The binder covers a patch of a YhcH/YjgK/YiaL family protein from Limosilactobacillus where several strands run beside a long loop, presenting nonpolar side chains, polar groups and exposed backbone. It is a 63-residue minibinder that meets this surface with two helices. All structures and effects on binding described here come from computation rather than experiment.

Target sequence: MIITSKDQVDRYKNLSKNLDQALDYIQQTKLEDFVDGESKEVCAGVKYSVFDYQAANGQPGAMFEQHQEWVDIHLIVKGTEQMAVTSKDLVTTTQPYDPDKDCALFVGQPKVVVTLHPGDMLIAFPEDIHQPGIELNDDVIRKAMIKVKVDF

Starting design: VAVDFASIYRRNKRYFAKLKRYQKKAPKGSGGYEYYQYYIERFERRLPVLRELAREQLRRAAQ

Predicted starting complex, target first:
Amino acid sequence: MIITSKDQVDRYKNLSKNLDQALDYIQQTKLEDFVDGESKEVCAGVKYSVFDYQAANGQPGAMFEQHQEWVDIHLIVKGTEQMAVTSKDLVTTTQPYDPDKDCALFVGQPKVVVTLHPGDMLIAFPEDIHQPGIELNDDVIRKAMIKVKVDF
Amino acid sequence: VAVDFASIYRRNKRYFAKLKRYQKKAPKGSGGYEYYQYYIERFERRLPVLRELAREQLRRAAQ
């Protein structure tokens, strides 16, 4: 996983072509220009959607997800979101990997809990078992969910 | 620390109910509506599994 901010993305370039294209787009786009309900394909292998919501995925450990075909970039545009990341040895599988949904589900112990503020982002690679939307407060969160097709 | 699946199951039922309440208030077709739908589907898939894990844990404790 990478936990960074929009203004620091240069440090994480040159890991993959698709990731570089996503990071370039994030860097070149003003944070306030991510508007609720937007859905866009930036290029082949990079797409995003923007959501306004209140966190409702419970306390740390309540629900973890993992992907294989897409990297998640969780970019916070407004509000504050708490996320957790963990490893396979700390969790119990509740749904095996479903290729139609690109998703496996788990419950268990968090390894890292992080609080993300506007401009902060978490990059979850395929190995990263993560829980977004931890119920920290009642803020309306705006998140840009950027999906990056695995090419590494 | 031992995992308590019965407690996890009860808490996850409350989270599922909250997701449904939030979606009911969100405008249909809005980003928030779709966000809540995404997680509602995930809770629907895992709640029966959590219930069975809790039952198995109780059965093993009774042996």

Each mutant is compared with the working design, the best obtained up to that point. Mutations always refer to the binder, and target residues are identified as such.

## Mutant 1: L50G

The predicted outcome for L50G, relative to the starting design, is a large loss of binding. L50, in the second helix, rests against target T94 and V107, whereas glycine makes no lasting contact. A new salt bridge from binder E41 to target K101 does not compensate. The mutation probably uncovers a nonpolar patch and may also destabilize the helix, so leucine stays.

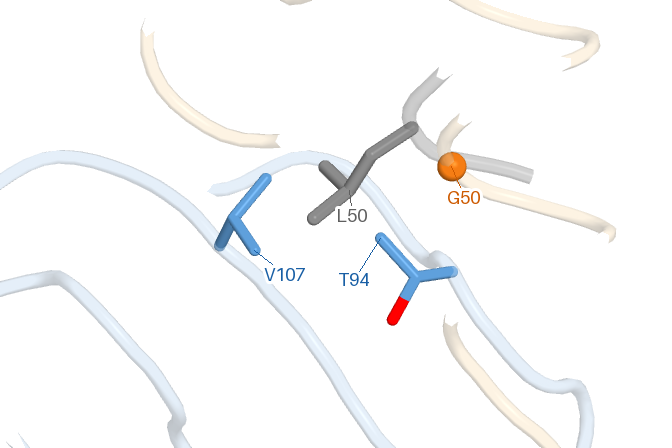
L50G beside target T94 and V107, with the old side chain in gray, the new residue in orange and the target residues in blue. Each close-up shows one of several predicted models, with close polar atoms joined by dashes; the text follows the consensus of the predictions, so the two can differ.

## Mutant 2: F43Y

The F43Y variant is predicted to gain affinity. F43, in the second helix, only grazes target N57. Tyrosine hydrogen-bonds to both the side chain and backbone of that residue and lies against target M63. The added hydroxyl appears to give the ring a polar anchor in the loop, and F43Y enters the working design.

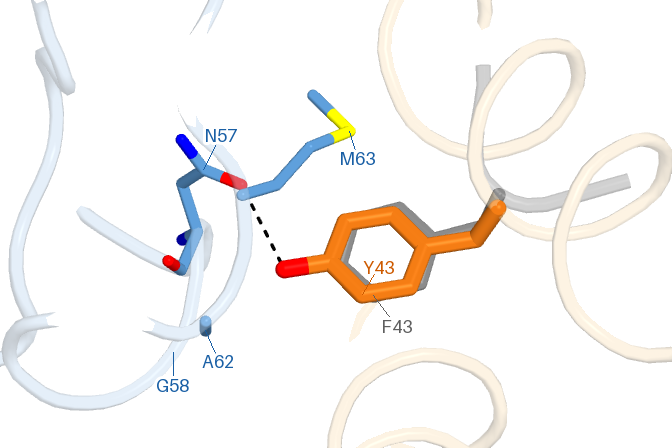
F43Y with target N57, G58, A62 and M63.

## Mutant 3: R46Q

With R46Q in place, computed binding rises. Arginine at this second-helix position contacts target M63 and hydrogen-bonds to the backbone of target A62 and F106. Glutamine gives up F106 but keeps the others, adding a hydrogen bond to target T94 and packing against T94 and V107. Its shorter, neutral side chain can both donate and accept hydrogen bonds, which may suit the space between loop and strand. R46Q is carried forward.

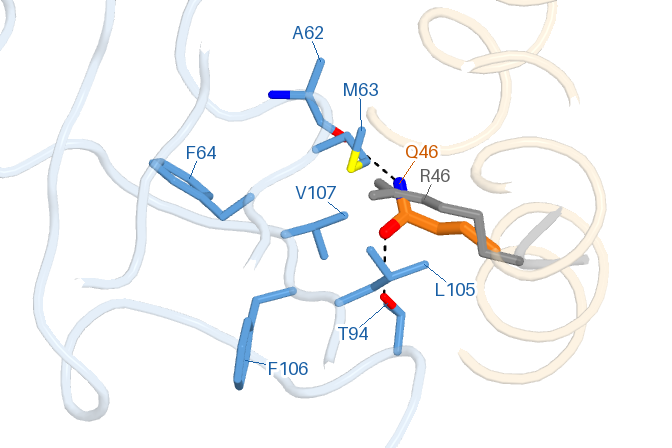
R46Q among target A62, M63, T94, F106 and V107.

## Mutant 4: Y15N/R45Y/Q46W

In silico, Y15N/R45Y/Q46W should lower affinity sharply. In the first helix, asparagine barely reaches the target loop where Y15 lies along G58, Q59 and A62. In the second, Y45 still touches target Q95 but loses the hydrogen bond to it, and W46 makes nonpolar contacts without bonding to target A62 or T94. Binder G32 and Y38 also lose hydrogen bonds. The damage cannot be assigned to any single mutation, and none is kept.

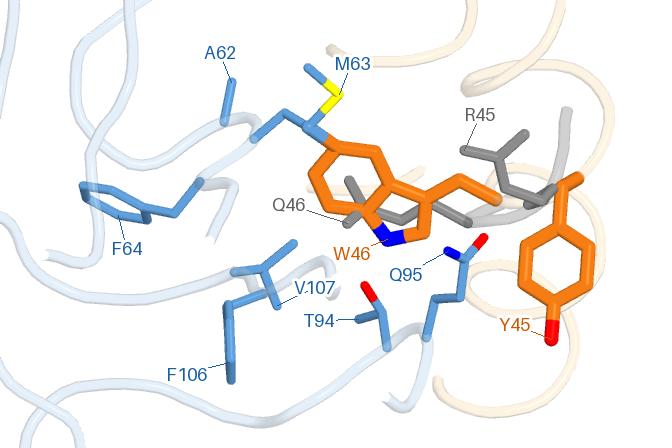
Q46W and R45Y near target A62, M63, T94, Q95 and V107.

## Mutant 5: V3L/I8L/L19H

For V3L/I8L/L19H, modelled affinity increases over the working design. L3, in the N-terminal loop, reaches target G108, where valine has no stable contact. In the first helix, L8 touches target V107 as isoleucine does, while H19 keeps leucine's contact with target A56 and adds packing and a hydrogen bond to target N57. Binder R11 also gains hydrogen bonds to the backbone of target Q59 and P60. This mutant does not separate the contributions, and all three mutations are adopted.

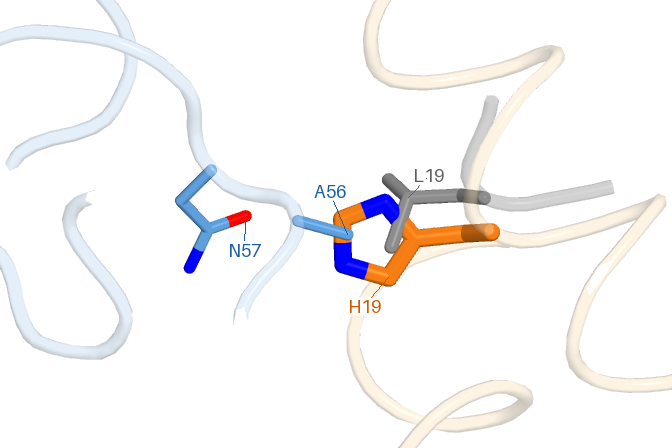
L19H beside target A56 and N57.

## Mutant 6: R42A

If the binder takes on R42A, its predicted engagement with the target is preserved. R42, in the second helix, lies against target M63 and L105, and alanine retains only M63. Neither the charge nor the reach to L105 seems essential. With no clear gain, the working design keeps arginine.

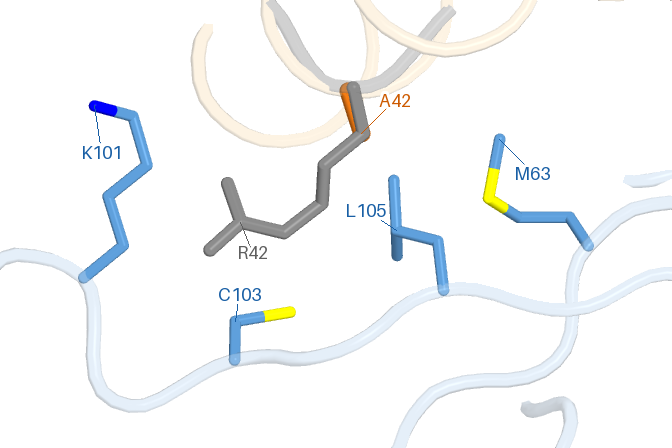
R42A with target M63, K101, C103 and L105.

## Mutant 7: Y36Q/Q46E/L53Y

The computed outcome for Y36Q/Q46E/L53Y, all in the second helix, is a loss. Q36 preserves the hydrogen bond to the backbone of target Q54 but lacks the ring that rests on target Y53. E46 still bonds to target T94 but not to the backbone of target A62, plausibly because a carboxylate cannot donate a hydrogen bond. The new tyrosine at binder position 53 makes fuller contact with target T92 and bonds to the backbone of target T93. The individual effects are unresolved, and the set is discarded.

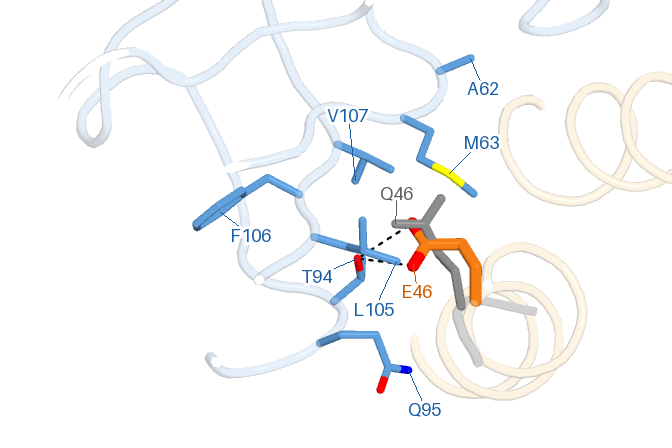
Q46E among target A62, M63, T94 and V107.

## Mutant 8: L8M

The L8M variant is expected to keep the affinity of the working design. Methionine retains leucine's contact with target V107 and extends to target G61 and A62. Either nonpolar side chain seems adequate here despite the difference in reach, and L8 remains.

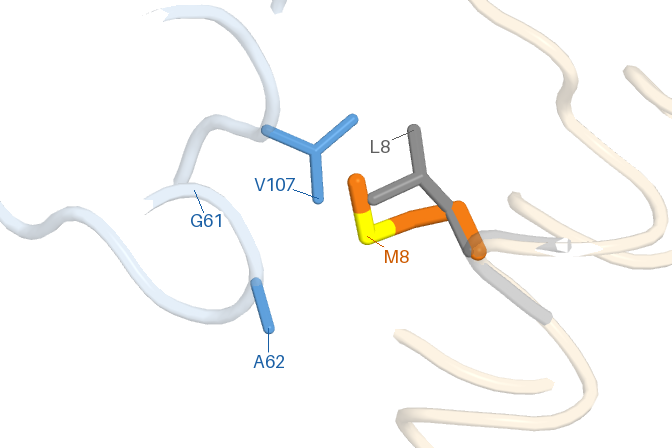
L8M with target G61, A62 and V107.

## Mutant 9: Y38M

With Y38M in place, predicted binding stays level. Y38, in the second helix, touches and hydrogen-bonds to target E65, whereas methionine has no persistent partner. Binder R42 now forms a salt bridge with E65, which may offset the loss. The mutation is not adopted.

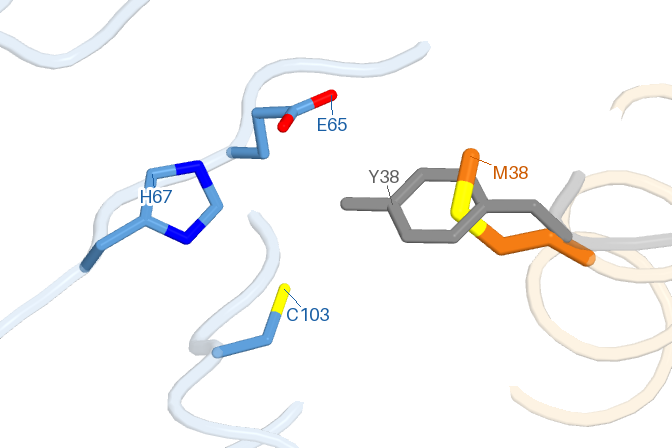
Y38M near target E65, H67 and C103.

## Mutant 10: G32S

In silico, G32S should leave affinity about the same. G32, early in the second helix, forms a backbone-to-backbone hydrogen bond with target D52, and serine also bonds to that backbone. The site evidently has room for a small side chain but gains little from it, so glycine stays.

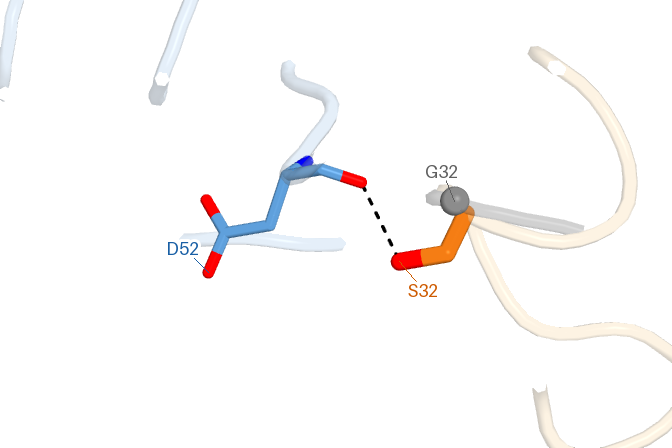
G32S beside target D52.

## Mutant 11: Y35L

For Y35L, modelled affinity matches the working design. Leucine at this second-helix position lies against target F51 and Y53, just as tyrosine does. This aromatic patch seems to need nonpolar cover more than a partner ring. Y35 is retained.

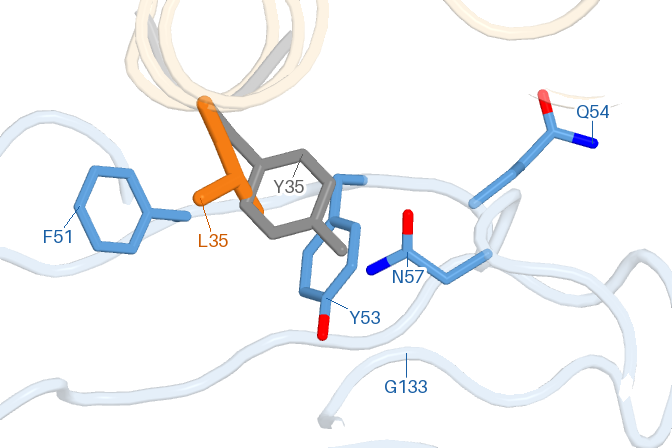
Y35L with target F51, Y53, Q54 and N57.

## Mutant 12: H19A

If the binder takes on H19A, its engagement is predicted to be impaired. Alanine only brushes target A56 and loses histidine's packing and hydrogen bond with target N57. Binder Y35 and Y36 pick up contacts with A56, apparently without making up the difference. This single mutation suggests that histidine's reach into the loop matters, although it does not distinguish packing from hydrogen bonding. H19 stays.

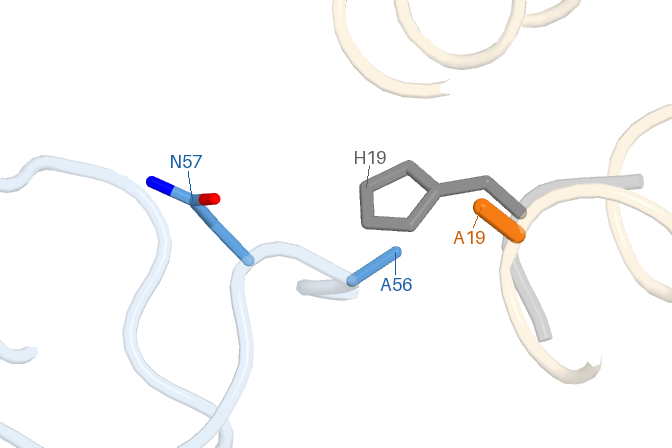
H19A beside target A56 and N57.

## Mutant 13: Y35M

The predicted outcome for Y35M is a wash. Methionine also covers target F51 and Y53, though binder G32 loses its backbone bond to target D52. As with leucine, nonpolar bulk appears sufficient, and the working design is unchanged.

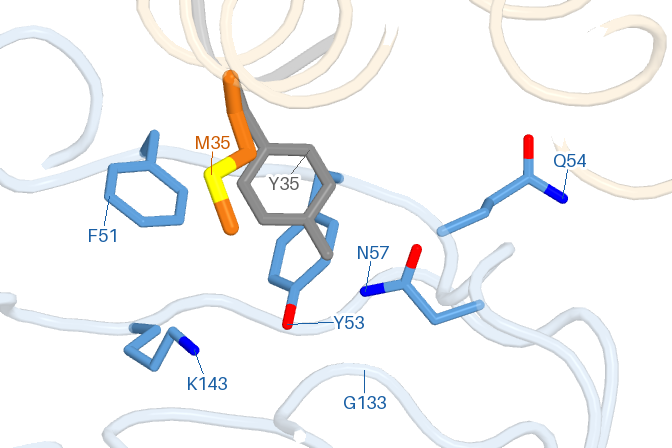
Y35M with target F51, Y53, Q54 and N57.

## Mutant 14: Q46R

The Q46R variant, which restores the starting residue, is expected to lose affinity. Arginine bonds to the backbone of target A62 and F106 and touches target M63 and L105, but surrenders glutamine's packing and hydrogen bond with target T94. The result agrees with mutant 3 and supports the inference that bridging A62 and T94 is the more useful arrangement. Q46 is kept.

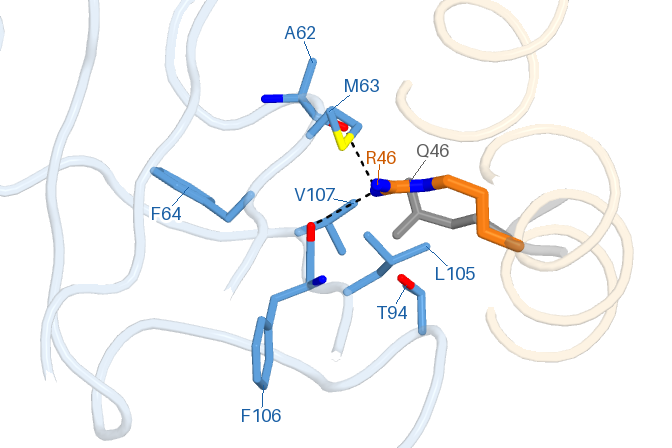
Q46R among target A62, M63, T94, L105 and F106.

## Mutant 15: R42M

With R42M in place, computed binding holds steady. Methionine keeps arginine's contacts with target M63 and L105 and also touches target E65. Together with R42A, this suggests a permissive position that does not depend on positive charge. R42 remains.

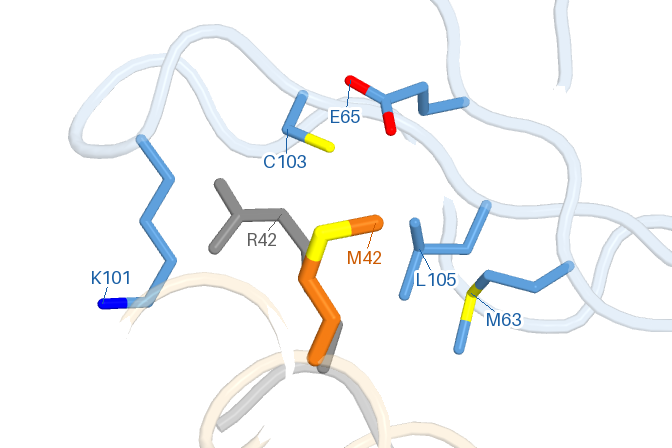
R42M with target M63, E65 and L105.

## Mutant 16: R11A

In silico, R11A should have little effect on affinity. Alanine removes the hydrogen bonds from this first-helix position to the backbone of target Q59 and P60 and puts nothing in their place. Such bonds from a flexible side chain may be worth little more than bonds to water. Their disappearance in mutants 7, 12 and 14 is therefore unlikely to explain those predicted losses. The mutation is not carried forward.

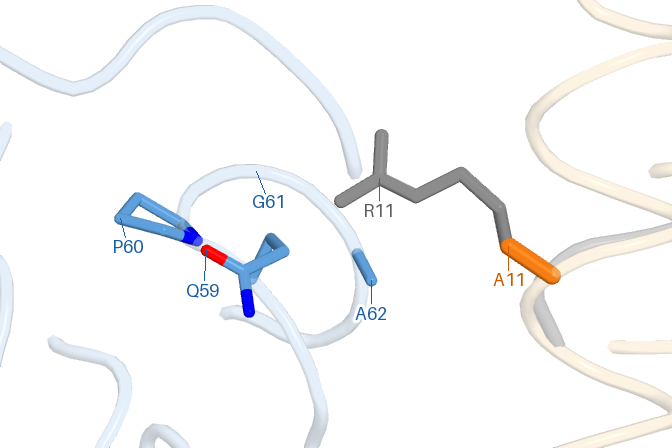
R11A near target Q59, P60, G61 and A62.

## Mutant 17: Y15F

For Y15F, predicted affinity is on a par with the working design. Phenylalanine lies along target N57, G58 and A62 as tyrosine does, but lacks its hydrogen bond to the backbone of target Q59, and binder R11 again loses its bonds to the loop. The hydroxyl appears dispensable as long as the ring is present. Y15 stays.

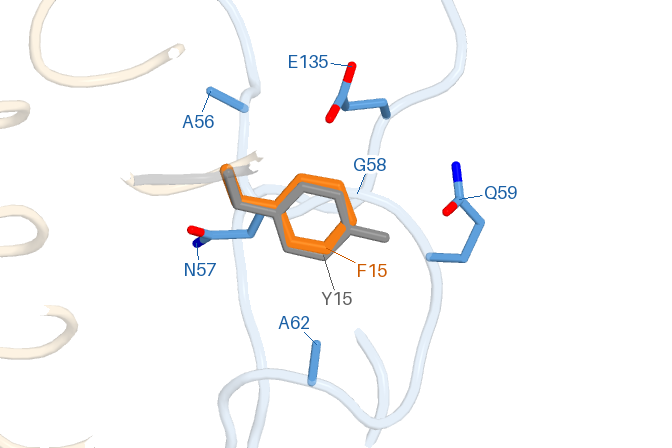
Y15F along target N57, G58, Q59 and A62.

## The resulting design

The best design overall is mutant 5, which carries V3L/I8L/L19H/F43Y/R46Q. It is predicted to bind far better than the starting design, and its interface is modelled with confidence.

Final sequence: VALDFASLYRRNKRYFAKHKRYQKKAPKGSGGYEYYQYYIERYERQLPVLRELAREQLRRAAQ

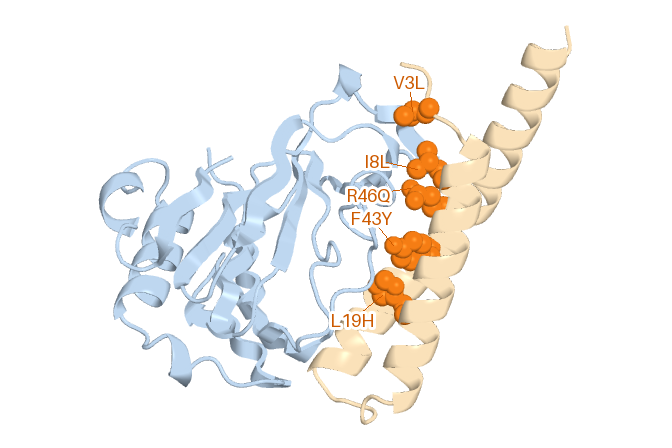
The final complex, with the target in pale blue, the binder in pale orange and the side chains that differ from the start as orange spheres.

## What the target wants from a binder

The predictions favor a binder that combines nonpolar cover of the strands with well-placed neutral hydrogen bonds to the loop. The positions with the clearest support are binder L50 over target T94 and V107, Q46 bridging target A62 and T94, and Y43 and H19, both bonded to target N57.

Other positions appear more forgiving. Tyrosine, leucine or methionine at 35 can cover target F51 and Y53, leucine or methionine serves at 8, either tyrosine or phenylalanine at 15, and glycine or serine at 32. The arginines at 11 and 42 and the tyrosine at 38 can each be replaced at little computed cost.

The predictions argue against glycine at 50, alanine at 19, phenylalanine at 43 and arginine at 46. Tryptophan or glutamate at 46, asparagine at 15 and glutamine at 36 are also suspect, although each appears only in combination with other mutations.